Redesigning an antibody against a bacterial DUF3764 protein

The target is a bacterial protein containing a DUF3764 domain. Its site is built mostly from helices, with some strand and loop residues, and mixes charged side chains with hydrophobic ones.

Target sequence: MKIIASIKLTKGYEHWKSAIESEHHKKTREDFGIFSLEFGYQEESGRVFIVEEMESAVSGNQFLAKNPDYVDEDGVDPSSLQVIVLKS

Starting antibody Fv: VH: QVQLVQSGAEVKKPGASVKVSCKASGYTFTSYAIHWVRQAPGQGLEWMGNINPYSGSTNYAEKFKNRVTMTRDTSISTAYMELSRLRSDDTAVYYCARDDPRRGLDYWGQGTLVTVSS VL: DIVMTQSPLSLPVTPGEPASISCRSSQNLVGFYEEEDLEWYLQKPGQSPQLLIYKISDRFSGVPDRFSGSGSGTDFTLKISRVEAEDVGVYYCFQLLFGTATFGQGTKVEIK

Numbering is sequential along each chain. All structures and binding outcomes here are computed rather than measured. Each step alters the running best, initially the starting antibody, and only improvements carry forward.

Is light-chain tyrosine 33 to phenylalanine worth keeping? No, predicted binding declines. Both rings rest against target Met54, Leu64 and Val83, but phenylalanine trades Leu81 for Ile3. Light-chain Phe32 also exchanges target Pro78 and Ser79 for Leu81, and heavy-chain Asp100 loses its backbone hydrogen bond to target Lys66.

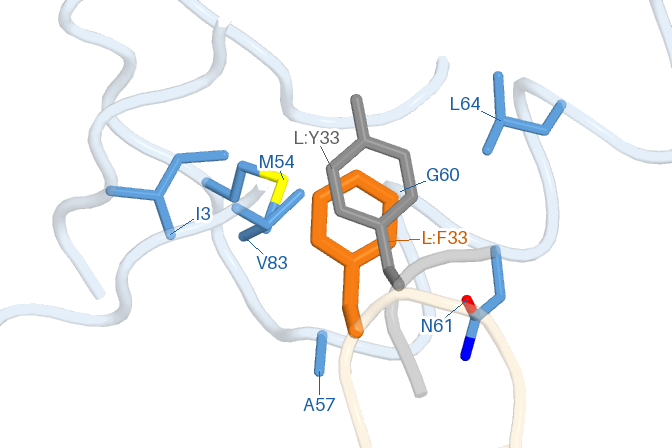
Light-chain tyrosine 33 (gray) to phenylalanine (orange), with target residues including Ile3, Met54 and Leu64 in blue. Throughout, dashed lines are the polar contacts of just the one model drawn; the text counts only contacts that most of the models share.

Do heavy-chain proline 101 to tyrosine and light-chain glycine 31 to proline strengthen binding? No, predicted binding gets much weaker. Originally the proline lies against target Asp31 and Phe32, and the glycine grazes target Asn61. The variant cannot be placed reliably, and this step cannot separate the two effects.

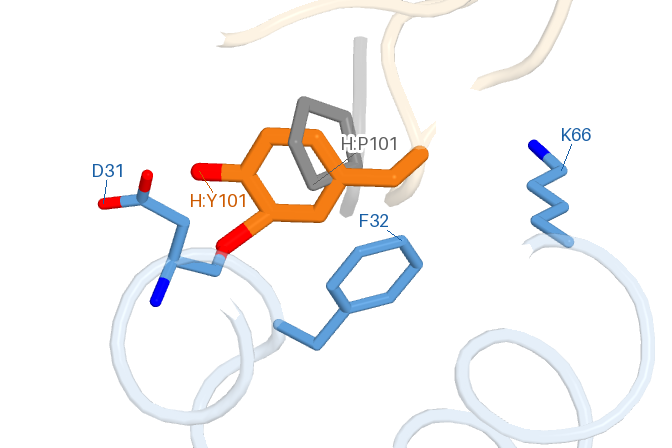
Heavy-chain proline 101 to tyrosine, with target Asp31, Phe32 and Lys66.

Would heavy-chain aspartate 99 to glycine with light-chain aspartate 37 to lysine give a better binder? No, a far worse one is predicted. Asp99 forms a salt bridge with target Lys66, and Asp37 hydrogen-bonds to target Gln62. The new geometry is uncertain, but losing negative charge near that lysine is plausibly costly.

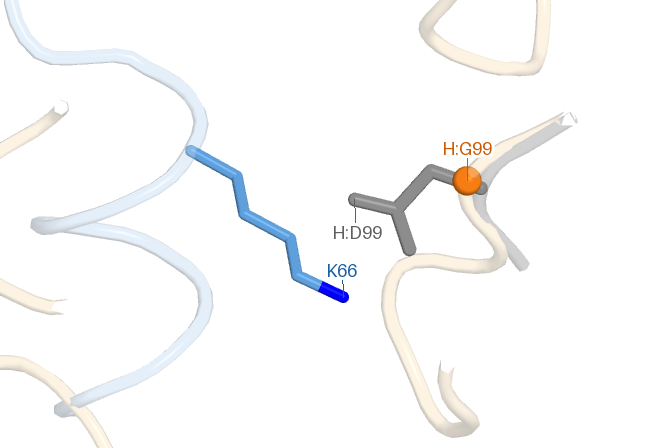
Heavy-chain aspartate 99 to glycine, overlaid on the earlier pose beside target Lys66.

Does light-chain glycine 31 to histidine help, hurt or make no difference? It hurts predicted binding badly. Glycine just brushes target Asn61, while histidine leaves no dependable model of the complex. The loop may need glycine's small size or backbone freedom.

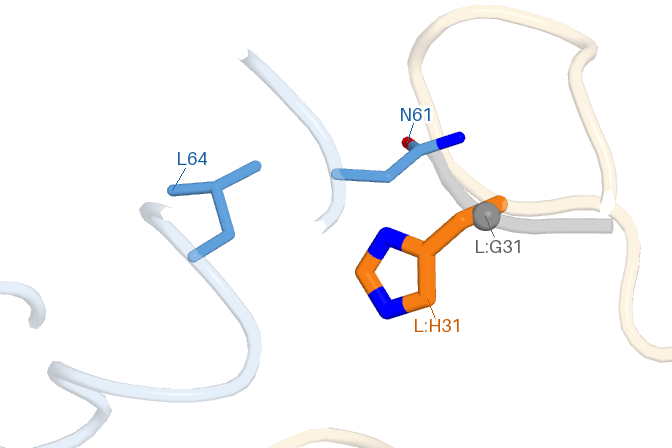
Light-chain glycine 31 to histidine, with target Asn61 and Leu64.

Does light-chain aspartate 37 to phenylalanine reduce the antibody's hold? Yes, the predicted hold is greatly reduced, and the binding arrangement becomes unclear. Phenylalanine cannot reproduce aspartate's hydrogen bond to target Gln62, suggesting that this spot suits a small polar acceptor.

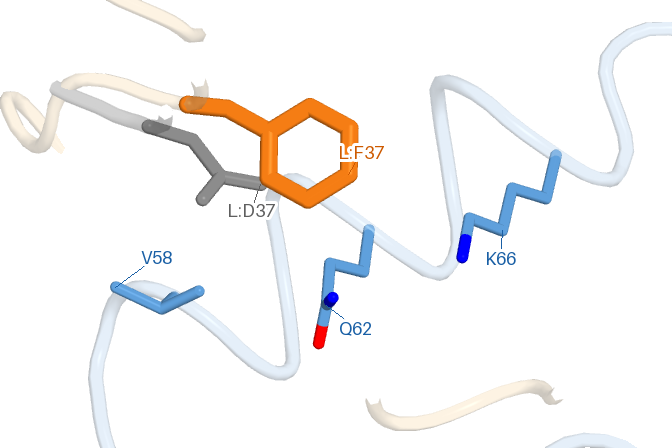
Light-chain aspartate 37 to phenylalanine, with target Val58, Gln62 and Lys66.

What does heavy-chain proline 101 to leucine do to binding? Predicted binding becomes much weaker. Proline's packing against target Asp31 and Phe32 gives way to an uncertain fit. Leucine is also hydrophobic, so proline's compact, backbone-constraining ring is probably what matters.

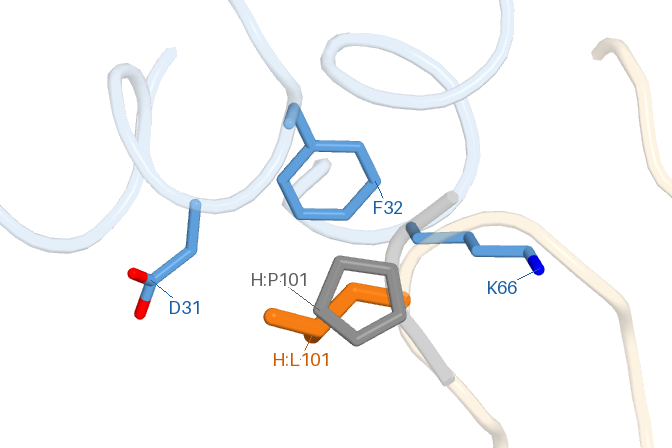
Heavy-chain proline 101 to leucine, with target Asp31, Phe32 and Lys66.

Is heavy-chain tyrosine 32 to arginine worth adopting? Yes, predicted binding improves, and it joins the running best. Tyrosine makes no consistent contact, whereas arginine just reaches target Asp31. No salt bridge appears, but general attraction to this acidic stretch could explain the gain.

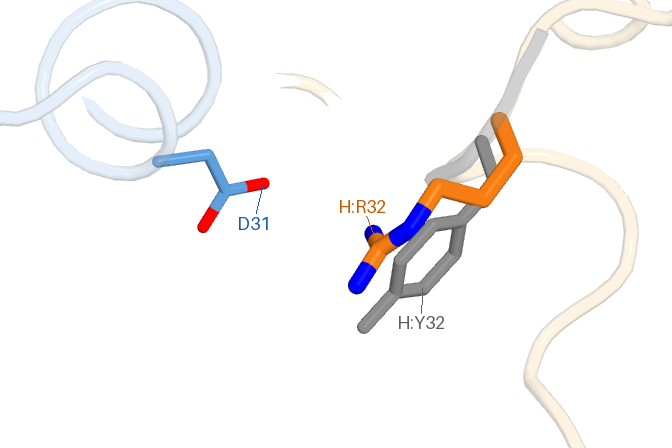
Heavy-chain tyrosine 32 to arginine, with target Asp31.

Does light-chain tyrosine 33 to phenylalanine strengthen binding in this new background? No, modelled binding gets weaker. The ring again swaps target Leu81 for Ile3, and light-chain Phe32 slips off target Ser79. Removing the hydroxyl may alter how the loop sits.

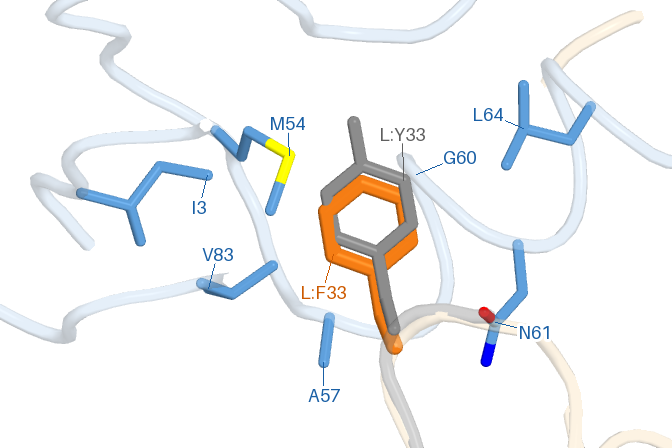
Light-chain tyrosine 33 to phenylalanine, with target Ile3, Met54 and Val83.

Would light-chain glutamate 34 to glycine with light-chain phenylalanine 98 to tyrosine make a better binder? Yes, a better one is predicted, and both carry forward. Gly34 makes a backbone hydrogen bond to target Asn61, which glutamate only skims. Tyr98 keeps a faint contact with target Ala65 but drops one with Pro68. Elsewhere, heavy-chain Ser55 gains a hydrogen bond to target Asp69, light-chain Tyr33 reaches target Ile3, and light-chain Gly99 loses its backbone bond to target Ala65. Neither substitution can be credited alone.

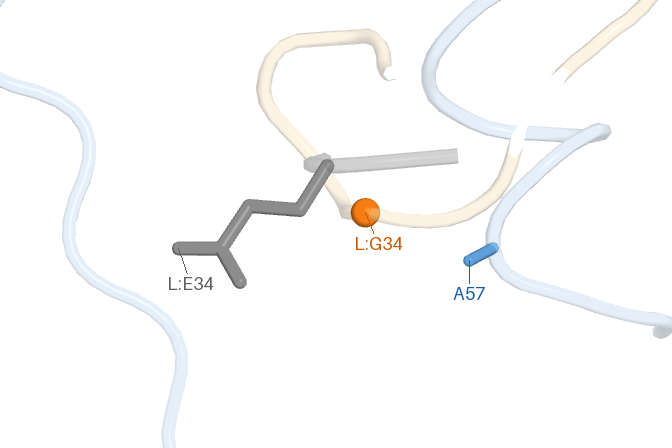
Light-chain glutamate 34 to glycine, with target Ala57.

Are heavy-chain tyrosine 54 to alanine and heavy-chain arginine 103 to serine helpful, harmful or neutral? Together they harm predicted binding. Tyrosine's packing against target His24 and arginine's backbone hydrogen bond to target Lys66 both fade to glancing contacts. Either loss could be responsible.

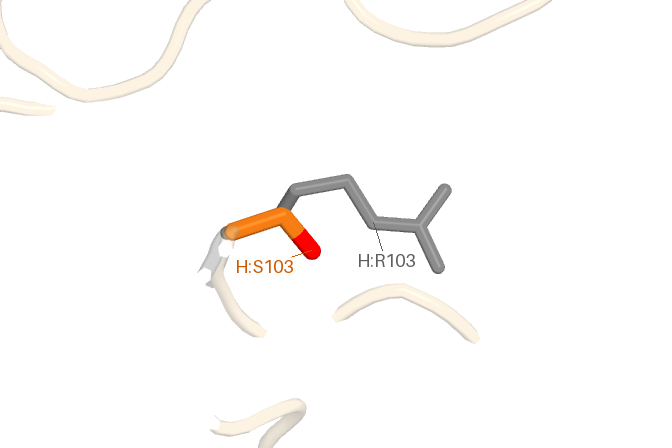
Heavy-chain arginine 103 to serine, with no target residue near enough to draw.

Does light-chain glycine 34 to methionine loosen the hold? Yes, the predicted hold drops sharply. The backbone hydrogen bond to target Asn61 disappears, as do heavy-chain Ser55's bond to target Asp69 and light-chain Tyr33's packing against target Ala57. Glutamate also lacks the Asn61 bond, so glycine may permit a backbone shape that longer residues resist.

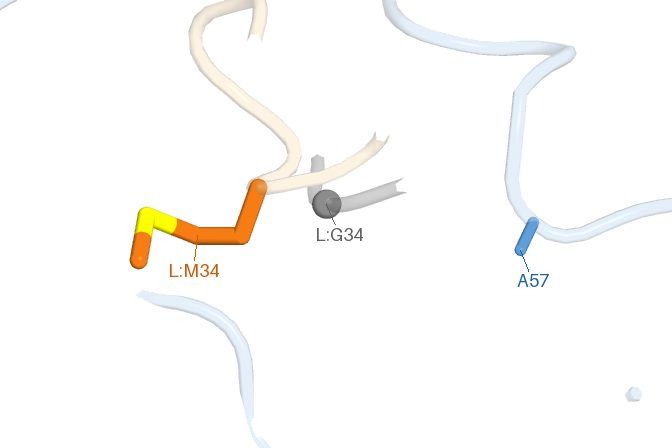
Light-chain glycine 34 to methionine, with target Ala57.

What consequence does light-chain glycine 99 to arginine have? Predicted binding becomes stronger, giving a new running best. Glycine hardly meets target Ala65, but arginine lies against target Pro68 and forms a salt bridge with Asp72. Its length and positive tip appear well matched to this helix.

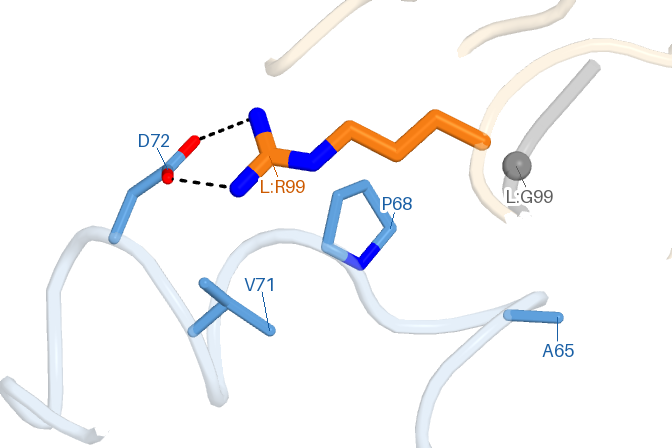
Light-chain glycine 99 to arginine, with target Ala65, Pro68, Val71 and Asp72.

Would light-chain tyrosine 33 to tryptophan be worth keeping? No, predicted binding declines steeply. Tyrosine occupies a pocket lined by target Ile3, Met54, Leu64, Leu81 and Val83. Tryptophan yields no trustworthy placement, perhaps because its double ring is too large.

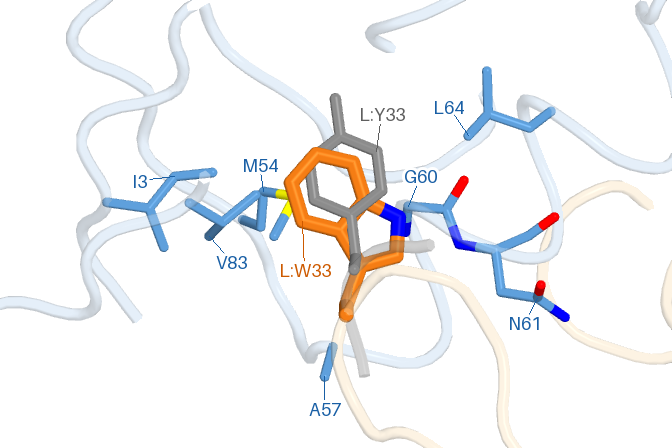
Light-chain tyrosine 33 to tryptophan, with target Ile3, Met54, Leu64 and Val83.

Does light-chain tyrosine 33 to phenylalanine strengthen the current design's binding? No, predicted binding gets weaker. This time phenylalanine keeps the same packing partners and the backbone hydrogen bond to target Asn61, so the contacts do not explain the loss.

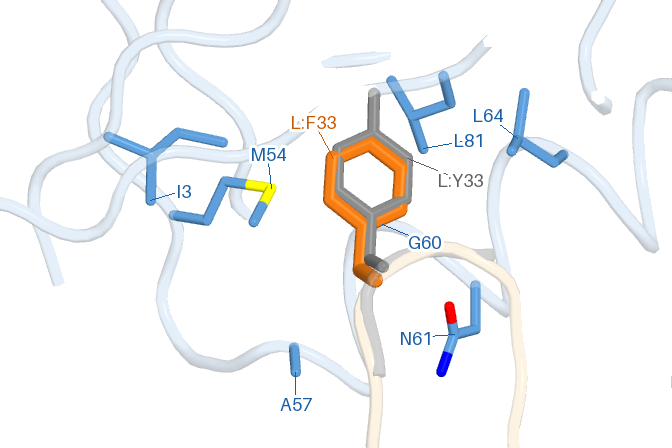
Light-chain tyrosine 33 to phenylalanine, with target Met54, Asn61 and Leu81.

Would ordering light-chain tyrosine 33 to serine get you a better binder? No, a much worse one is expected, with no clear bound position. Serine is probably too small and polar to replace a ring nestled among target Met54, Leu64 and Val83.

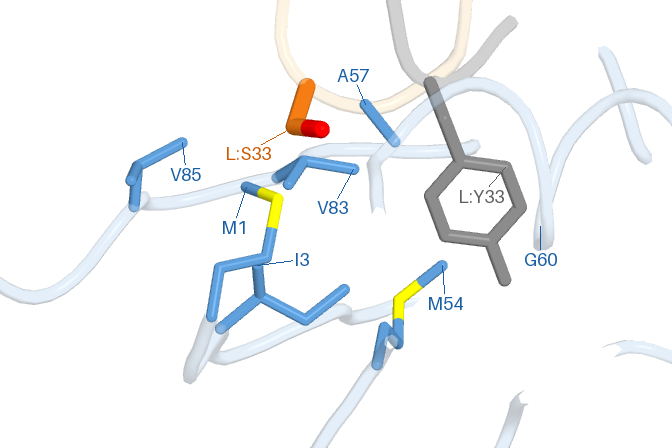
Light-chain tyrosine 33 to serine, with target Ile3, Met54 and Val83.

Does light-chain glutamate 36 to leucine help, hurt or change nothing? It hurts predicted binding severely. Both residues only graze target Val58, while heavy-chain Arg102 gains packing against target Phe32 and light-chain Tyr98 against target Leu64. These contacts leave the drop unexplained.

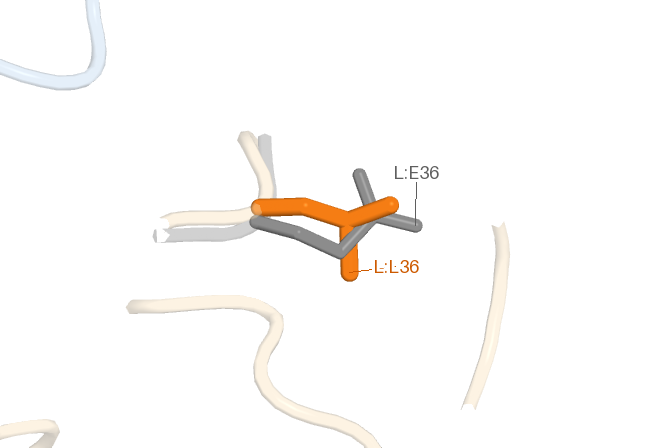
Light-chain glutamate 36 to leucine, with no target residue near enough to draw.

Does light-chain phenylalanine 32 to methionine reduce the hold? Yes, the modelled hold is reduced. Methionine retains the backbone hydrogen bond to target Asn61 and the packing against Leu64, Pro78 and Ser79, and adds Leu81. A rigid, flat ring may suit this surface better than a flexible chain.

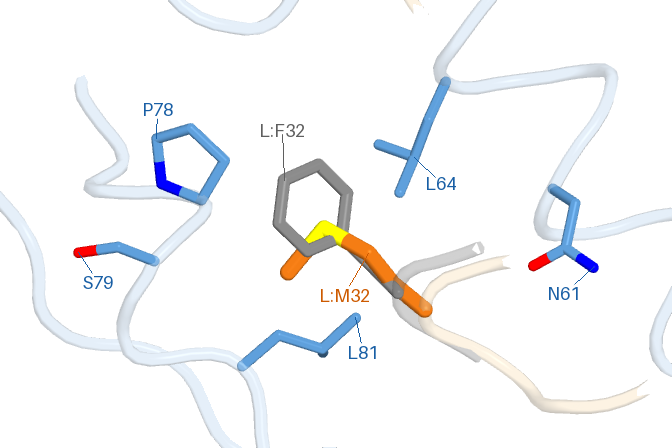
Light-chain phenylalanine 32 to methionine, with target Leu64, Pro78, Ser79 and Leu81.

How does light-chain glycine 31 to threonine affect binding? Predicted binding becomes much weaker. Threonine turns a faint contact with target Asn61 into a hydrogen bond, but light-chain Gly34 loses its backbone bond to that residue and light-chain Phe32 leaves target Ser79. As with histidine, a side chain here may distort the loop.

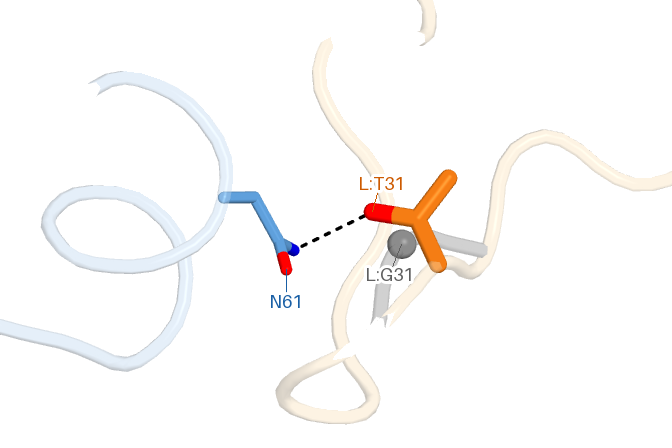
Light-chain glycine 31 to threonine, with target Asn61.

The best design overall combines heavy-chain tyrosine 32 to arginine with light-chain glutamate 34 to glycine, phenylalanine 98 to tyrosine and glycine 99 to arginine. It is predicted to bind far better than the start, with a confidently modelled interface.

Final antibody: VH: QVQLVQSGAEVKKPGASVKVSCKASGYTFTSRAIHWVRQAPGQGLEWMGNINPYSGSTNYAEKFKNRVTMTRDTSISTAYMELSRLRSDDTAVYYCARDDPRRGLDYWGQGTLVTVSS VL: DIVMTQSPLSLPVTPGEPASISCRSSQNLVGFYGEEDLEWYLQKPGQSPQLLIYKISDRFSGVPDRFSGSGSGTDFTLKISRVEAEDVGVYYCFQLLYRTATFGQGTKVEIK

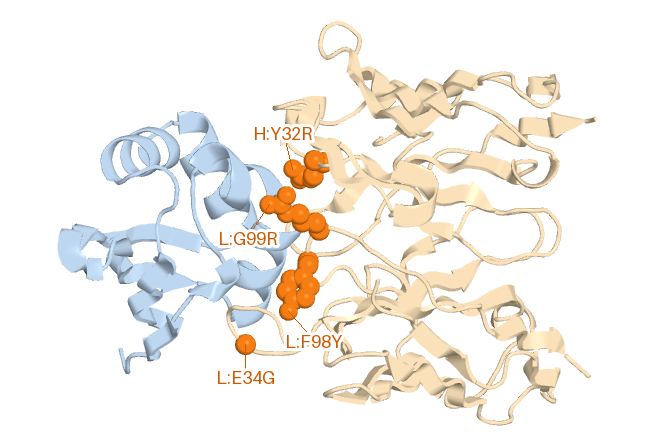
The final complex, with the target pale blue, the antibody pale orange and substituted side chains as orange spheres.

The predictions favor a light-chain loop that sets Phe32 and Tyr33 against the target's hydrophobic patch while its backbone hydrogen-bonds to target Asn61, with glycines at positions 31 and 34. They also favor compact heavy-chain Pro101 against target Asp31 and Phe32, and light-chain Asp37 facing target Gln62. Complementary charges complete the interface: heavy-chain Asp99 meets target Lys66, and arginines at heavy-chain 32, heavy-chain 102 and light-chain 99 face target Asp31, Glu55 and Asp72, respectively.

The same predictions argue against replacing those aromatic rings, glycines or proline, putting hydrophobic residues at light-chain 36 or 37, or trimming heavy-chain Tyr54 and Arg103 together. An added contact does not necessarily pay, especially if it disturbs the loop around target Asn61.